Student: What surface does the binder cover on this HPF/RaiA family ribosome-associated protein?

Tutor: The site spans helices and neighbouring strands, mixing charged and nonpolar side chains. Every structure here is a model, and every verdict on binding is computed rather than measured.

Student: The target sequence is MTPNIDADVKFDSKVLTDVAEALEPHATEMFKQRAGRWMAVVEFGHVERTEPGPDEDKNPTVKIRVTSIEVAADEVTRGRLRSVQREMYDRRTSGGTLFEHDTDEVA

The starting minibinder is SEEEEARLEAFLNFVAAAMPEFRRLLREAKETGDFEPAIQHIAELEKQAEDDDQQVIVDMLKGRLEREIAKAQ

Predicted starting complex, target first:
Amino acid sequence: MTPNIDADVKFDSKVLTDVAEALEPHATEMFKQRAGRWMAVVEFGHVERTEPGPDEDKNPTVKIRVTSIEVAADEVTRGRLRSVQREMYDRRTSGGTLFEHDTDEVA
Amino acid sequence: SEEEEARLEAFLNFVAAAMPEFRRLLREAKETGDFEPAIQHIAELEKQAEDDDQQVIVDMLKGRLEREIAKAQ
Repeated sequence: MTPNIDADVKFDSKVLTDVAEALEPHATEMFKQRAGRWMAVVEFGHVERTEPGPDEDKNPTVKIRVTSIEVAADEVTRGRLRSVQREMYDRRTSGGTLFEHDTDEVA
Repeated sequence: SEEEEARLEAFLNFVAAAMPEFRRLLREAKETGDFEPAIQHIAELEKQAEDDDQQVIVDMLKGRLEREIAKAQ
């Protein structure tokens, strides 16, 4: 049986050169807009995982790192990515009832 | 609807195919100075794009590529 793993997901703090370069053109805007938000397409990579010892009462962890990112440069691009994000959220949560019998709304 | 789900699935597949290859080709272009393989990849993606959402991805990658070419000059 392969039950869900209660692993804690953590972000590695290293910013790869490719990621820093992709972010550079947006840095001035991000600095100036204190309440700003940006949409992006991101790839994560596995860095490492840890398993607790047999005597430890804690969750395993998996550490991930951003390996690639591209940021929306205009409002049209941002809006379309936000729509996709919303659709992915809706898809993930459409079966979020206590019982998973939510079939008619998927089709 | 089935059509909306198919559109989302196609979009996700398009992104998954496009991003890793672009990253690899851009890295190679920076190392060799030859951006033609990355340019060709973007041209192929533009031909493959089936809707406006997929074209958004193409436009994002094209903009990134143009910036990198300009930096290399």

It has no reliable docked position, so its contacts are unknown. Briefly, how does Asp52→Asn, in the binder's helix 3, change binding?

Tutor: Predicted binding stays as it is, so the starting design remains the parent, our best so far. Removing this charge leaves the placement uncertain.

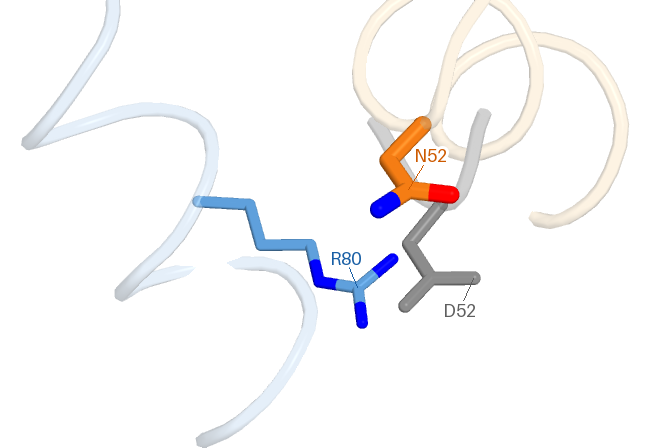
Asp52→Asn near target Arg80, with the old side chain gray, the new one orange and the target's residues blue. Only one of the repeated predictions is pictured each time, with dashes for its possible hydrogen bonds; the description keeps to bonds found in a majority of the models.

Student: Can Leu12→Ile + Asp52→Glu, in helices 1 and 3, out-bind the parent?

Tutor: No, it is predicted to tie, and the parent stays. Ile12 grazes target Arg91, while Glu52 packs against target Arg80 and forms a salt bridge with it, but these contacts bring no clear advantage.

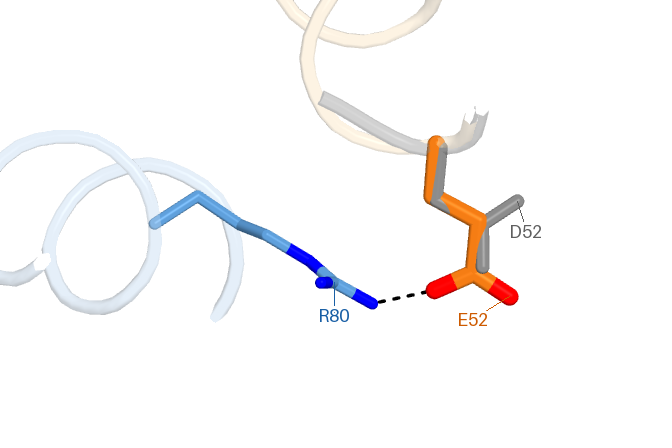
Asp52→Glu beside target Arg80.

Student: Is Glu5→Asp, in helix 1, likely to strengthen binding?

Tutor: No, it is predicted to be neutral. The shorter side chain keeps its charge, and the binder still has no settled position.

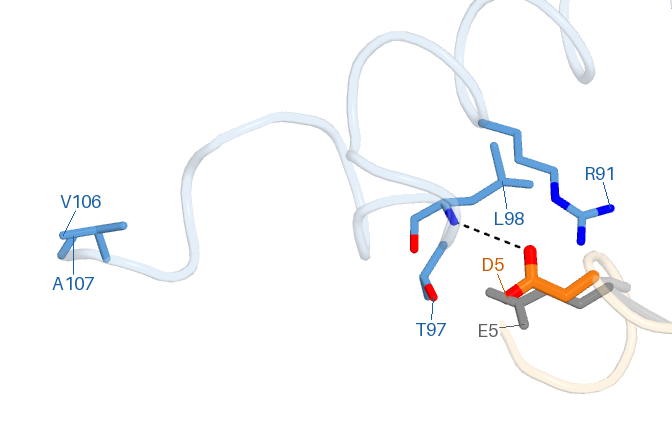
Glu5→Asp with target Arg91, Thr97, Leu98, Val106 and Ala107.

Student: What does Leu61→Glu, in helix 3, do to binding?

Tutor: It erodes predicted binding. There is no dependable pose to explain why, though a charge in place of leucine may disturb nonpolar packing.

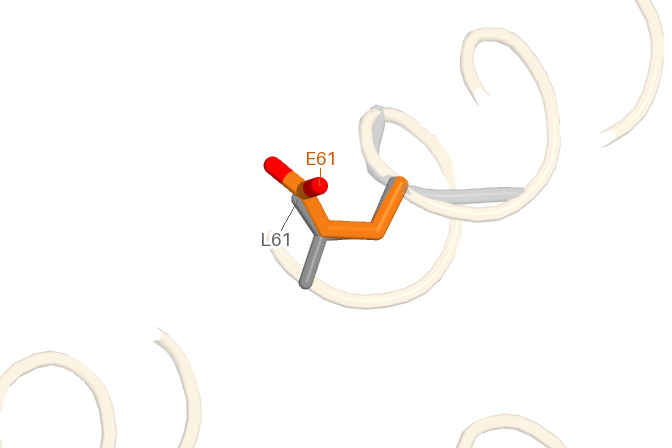
Leu61→Glu, with the old binder laid onto the new pose and no target residue close enough to draw.

Student: Can Leu8→Phe + Glu9→Arg, both in helix 1, beat the parent?

Tutor: No, it falls short in the prediction. One mutation adds bulk and the other reverses a charge, but with the docking unresolved, neither can be singled out.

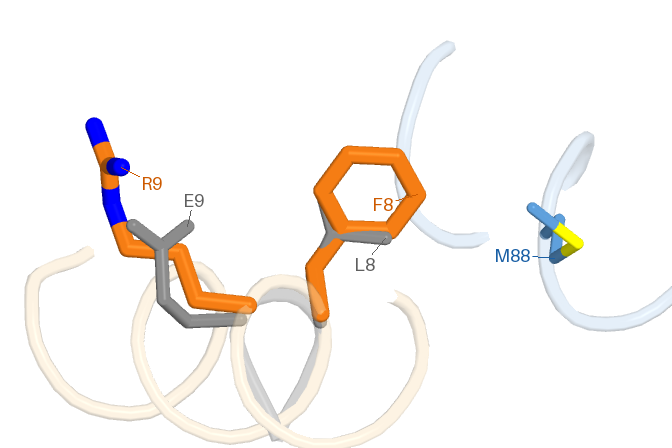
Leu8→Phe + Glu9→Arg near target Met88, with the old binder laid onto the new pose.

Student: Is Leu61→Asn + Glu68→Asn, in helix 3, likely to help?

Tutor: No, it is expected to weaken binding, again without a trustworthy pose. Both polar replacements for Leu61 come with losses, suggesting a nonpolar preference, although Asn68 could contribute here.

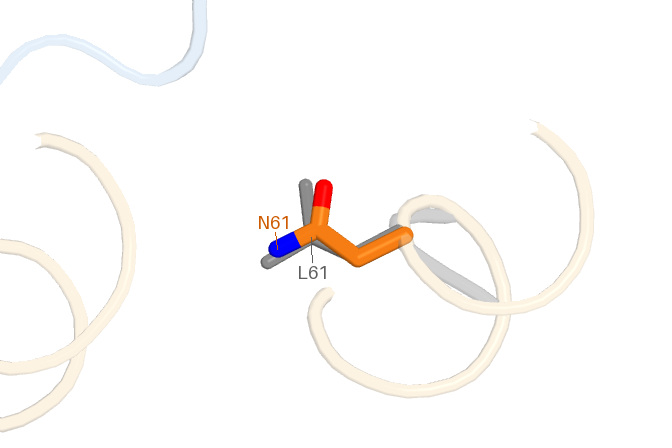
Leu61→Asn, with the old binder laid onto the new pose and no target residue within drawing range.

Student: How does Arg67→Tyr, late in helix 3, change binding?

Tutor: It boosts predicted binding greatly, and this variant becomes the parent. The binder now has a defined pose, in which Tyr67 lies against target Glu24 and Pro25 and hydrogen-bonds to Glu24. Tyrosine probably suits this spot because it offers both a flat ring for proline and a hydroxyl for the carboxylate.

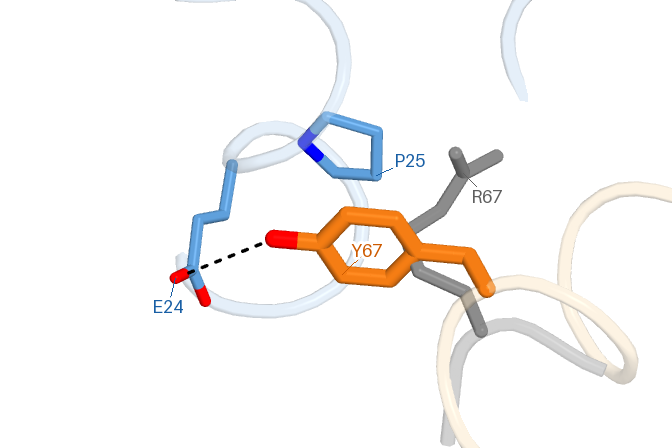
Arg67→Tyr beside target Glu24 and Pro25.

Student: In this parent's helix 1, Glu2 makes no lasting target contact, and Arg27 forms a salt bridge with target Asp18. Can Glu2→Ala + Arg27→Lys do better?

Tutor: No, the prediction is a tie, so neither is kept. Neither new residue holds a steady contact, and binder Met19 loses its packing against target Ser68. The Asp18 bridge looks dispensable.

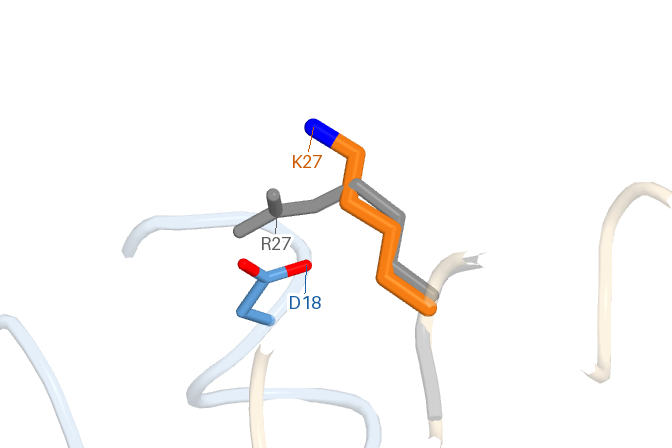
Arg27→Lys near target Asp18.

Student: Phe22, in helix 1, only brushes target Glu70. Is Phe22→Asn likely to strengthen binding?

Tutor: No, it is probably neutral, going by the model. Asn22 also just brushes Glu70, and binder Glu9 loses its salt bridge to target Arg91. The ring seems to add little to the interface.

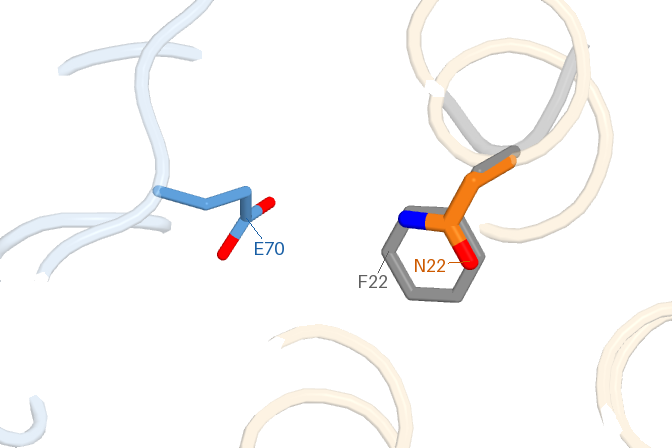
Phe22→Asn near target Glu70.

Student: Leu8 rests against target Met88 and Arg91. Arg64, in helix 3, packs against target Ala22 and Glu70 and forms a salt bridge with the latter. What does Leu8→Phe + Arg64→Ile do?

Tutor: It sharply erodes predicted binding, and the defined pose disappears. Phenylalanine may crowd its site, and isoleucine cannot pair with Glu70, but this trial cannot separate the two effects.

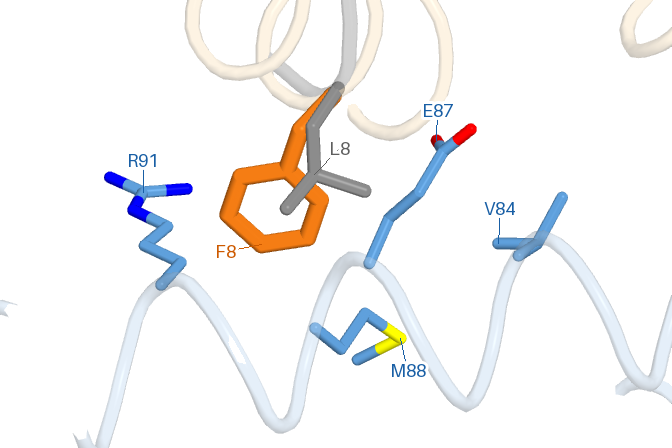
Leu8→Phe with target Val84, Glu87, Met88 and Arg91, the variant laid onto the earlier design's pose.

Student: Arg23, in helix 1, packs against target Asp18 and Ser68, forms a salt bridge with Glu43 and hydrogen-bonds to the backbone of Thr67. Can Arg23→Tyr out-bind the parent?

Tutor: No, it is predicted to fall far short, with no reliable docking. A rigid, neutral ring probably cannot replace a flexible, positive side chain that reaches both an acid and the backbone.

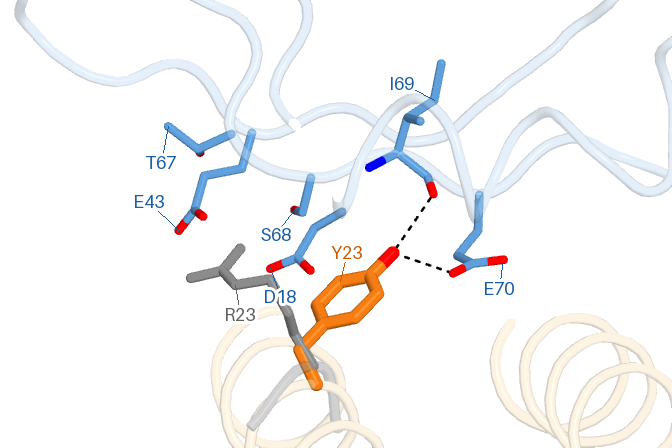
Arg23→Tyr with target Asp18, Glu43, Thr67, Ser68, Ile69 and Glu70.

Student: Asp52 hardly reaches target Arg80. Is Asp52→Ser likely to strengthen binding?

Tutor: No, it is expected to be neutral, and the parent stands. Ser52 hydrogen-bonds to Arg80, and binder Leu8 gains packing against target Glu87. Position 52 appears tolerant of different polar residues.

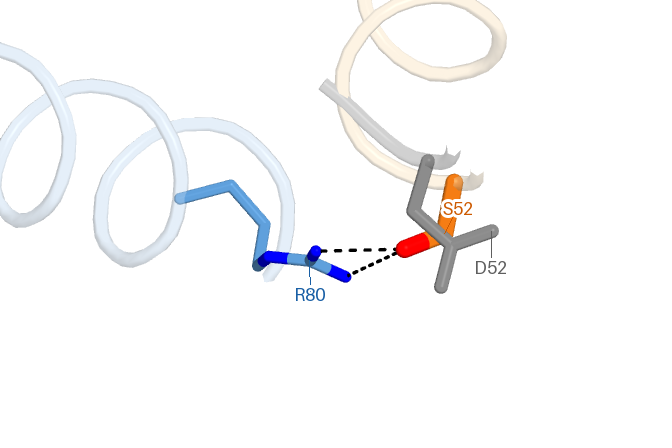
Asp52→Ser beside target Arg80.

Student: Met60, in helix 3, nestles against target Glu70, Val71, Thr77 and Leu81. How does Met60→Gly change binding?

Tutor: Predicted binding drops steeply, and the placement becomes uncertain. Glycine presumably leaves a gap where methionine fits between strand and helix, and it may also loosen the binder's own helix.

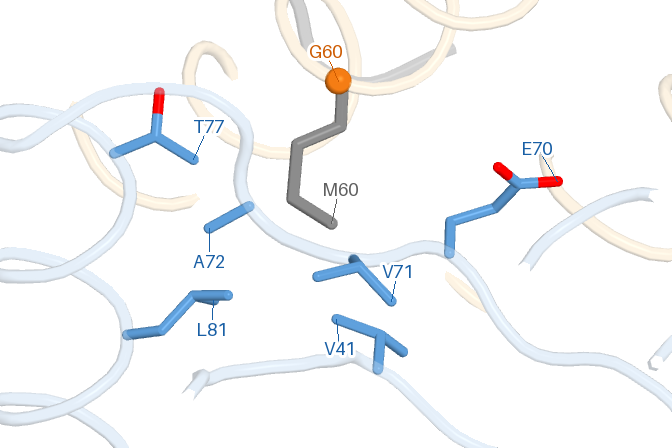
Met60→Gly with target Val41, Glu70, Val71, Ala72, Thr77 and Leu81.

Student: Back to Leu8, which lies against target Met88 and Arg91. Can Leu8→Asp beat the parent?

Tutor: No, it falls far short in the prediction. Asp8 forms a salt bridge with Arg91. Elsewhere, binder Arg23 and Asp59 gain bridges to target Asp18 and Arg80, and Met60 meets target Val41. However, binder Glu9 loses its Arg91 bridge, and Phe11 and Leu12 come off target Val84 and Met88. The new charge pairs apparently cannot repay the lost nonpolar packing.

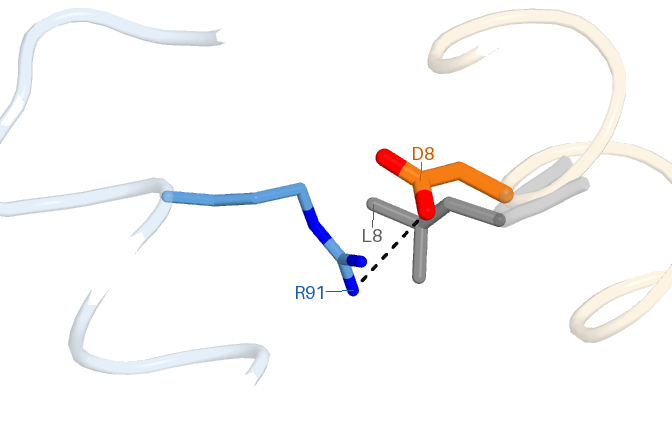
Leu8→Asp beside target Arg91, with the old binder laid onto the new pose.

Student: Glu4, early in helix 1, has no steady target contact. Is Glu4→Lys likely to strengthen binding?

Tutor: Yes, the model favors it, and it joins Tyr67 in the parent. Lys4 has no steady contact either, so contacts don't explain the gain. Longer-range attraction to the target's acidic residues is one possibility.

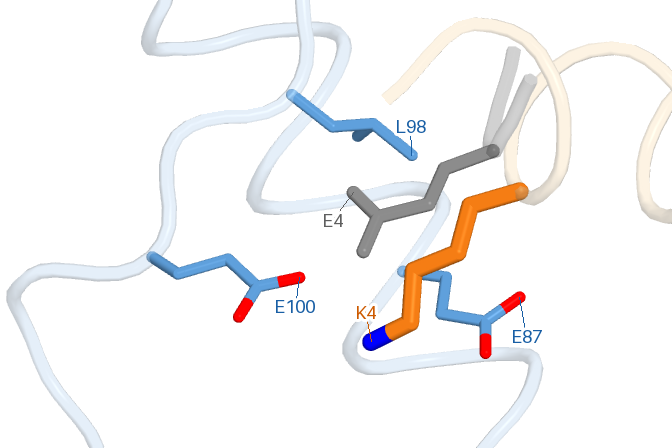
Glu4→Lys with target Glu87, Leu98 and Glu100.

Student: Tyr67 packs against target Glu24 and Pro25 and hydrogen-bonds to Glu24. What does Tyr67→Arg do in this parent?

Tutor: It greatly erodes predicted binding. Arg67 still touches Pro25 but loses Glu24, and binder Glu68 sits near target Glu21, a like charge. Binder Arg23 shifts its packing from target Asp18 to Thr67, and Met60 leaves target Ala72. Even beside an acid, positive charge seems a poor substitute for the ring and hydroxyl.

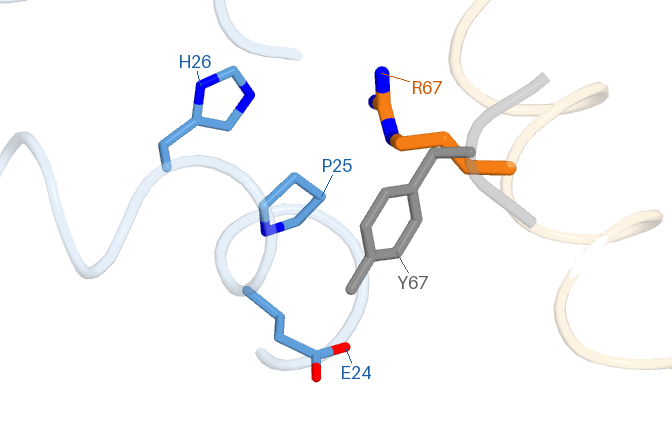
Tyr67→Arg with target Glu24, Pro25 and His26.

Student: Arg64 lies against target Ala22 and forms its salt bridge with Glu70. Can Arg64→Tyr out-bind the parent?

Tutor: No, it is predicted to be far weaker, with no dependable pose. This time position 64 changes alone. Like isoleucine, tyrosine lacks the charge to pair with Glu70, which plausibly contributes to both losses.

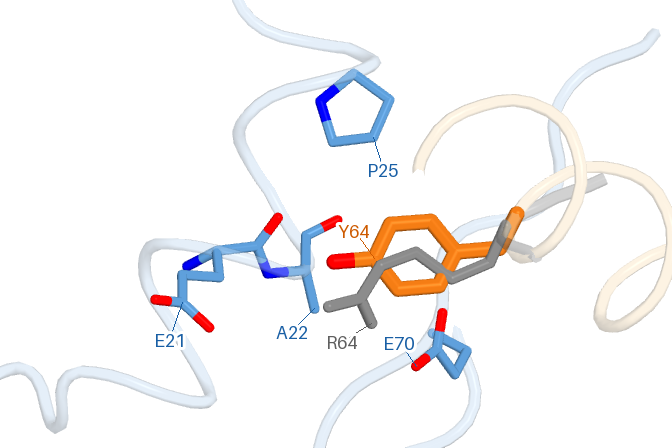
Arg64→Tyr with target Glu21, Ala22, Pro25 and Glu70, the variant laid onto the earlier design's pose.

Student: Asp52 skims target Arg80, while Val56, a turn along helix 3, packs against target Thr77, Arg80 and Leu81. Is Asp52→Glu + Val56→Ala likely to strengthen binding?

Tutor: Yes, a gain is predicted, and both are kept. Glu52 forms a salt bridge with Arg80, and Ala56 retains Thr77 and Arg80 but not Leu81. Binder Met60 gives up target Thr77 and Leu81 and gains Val41. The longer acid and smaller neighbour may let the helix settle differently. Glu52 also appears in an earlier tie, but neither mutation is tested alone, so the credit goes to the pair.

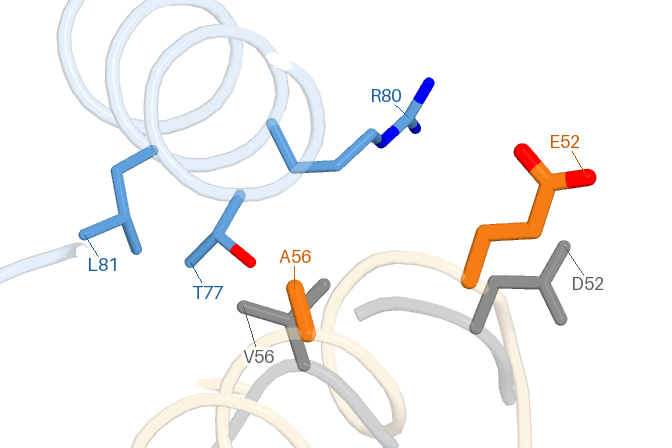
Asp52→Glu + Val56→Ala with target Thr77, Arg80 and Leu81.

Student: Which design is best overall?

Tutor: That last one, carrying Glu4→Lys + Asp52→Glu + Val56→Ala + Arg67→Tyr. It has a confidently modelled interface and is predicted to bind far better than the start.

Its sequence is SEEKEARLEAFLNFVAAAMPEFRRLLREAKETGDFEPAIQHIAELEKQAEDEDQQAIVDMLKGRLEYEIAKAQ

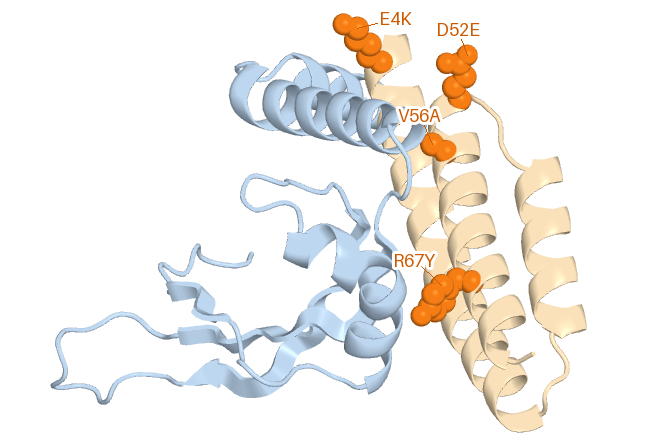
The final complex, with the target pale blue, the binder pale orange and side chains that differ from the start as orange spheres.

Student: So what does this target want from a binder?

Tutor: The predictions favor nonpolar packing supported by well-placed polar groups. On binder helix 3, that means tyrosine at 67 for target Glu24 and Pro25, arginine at 64 for Glu70, and methionine at 60 against Val41, Glu70, Val71 and Ala72. Position 61 seems to prefer leucine, which also lies against Glu70. Glutamate at 52 with alanine at 56 suits the area around target Arg80.

On helix 1, they favor leucine at 8 for target Met88 and Arg91, arginine at 23 reaching the backbone of target Thr67, and lysine over glutamate at 4. Positions 2, 22 and 27 look more forgiving.

They argue against aspartate at 8, glycine at 60, polar residues at 61, arginine at 67, and tyrosine in place of Arg23 or Arg64. They also warn against trading nonpolar packing for extra salt bridges, which alone don't ensure stronger predicted binding.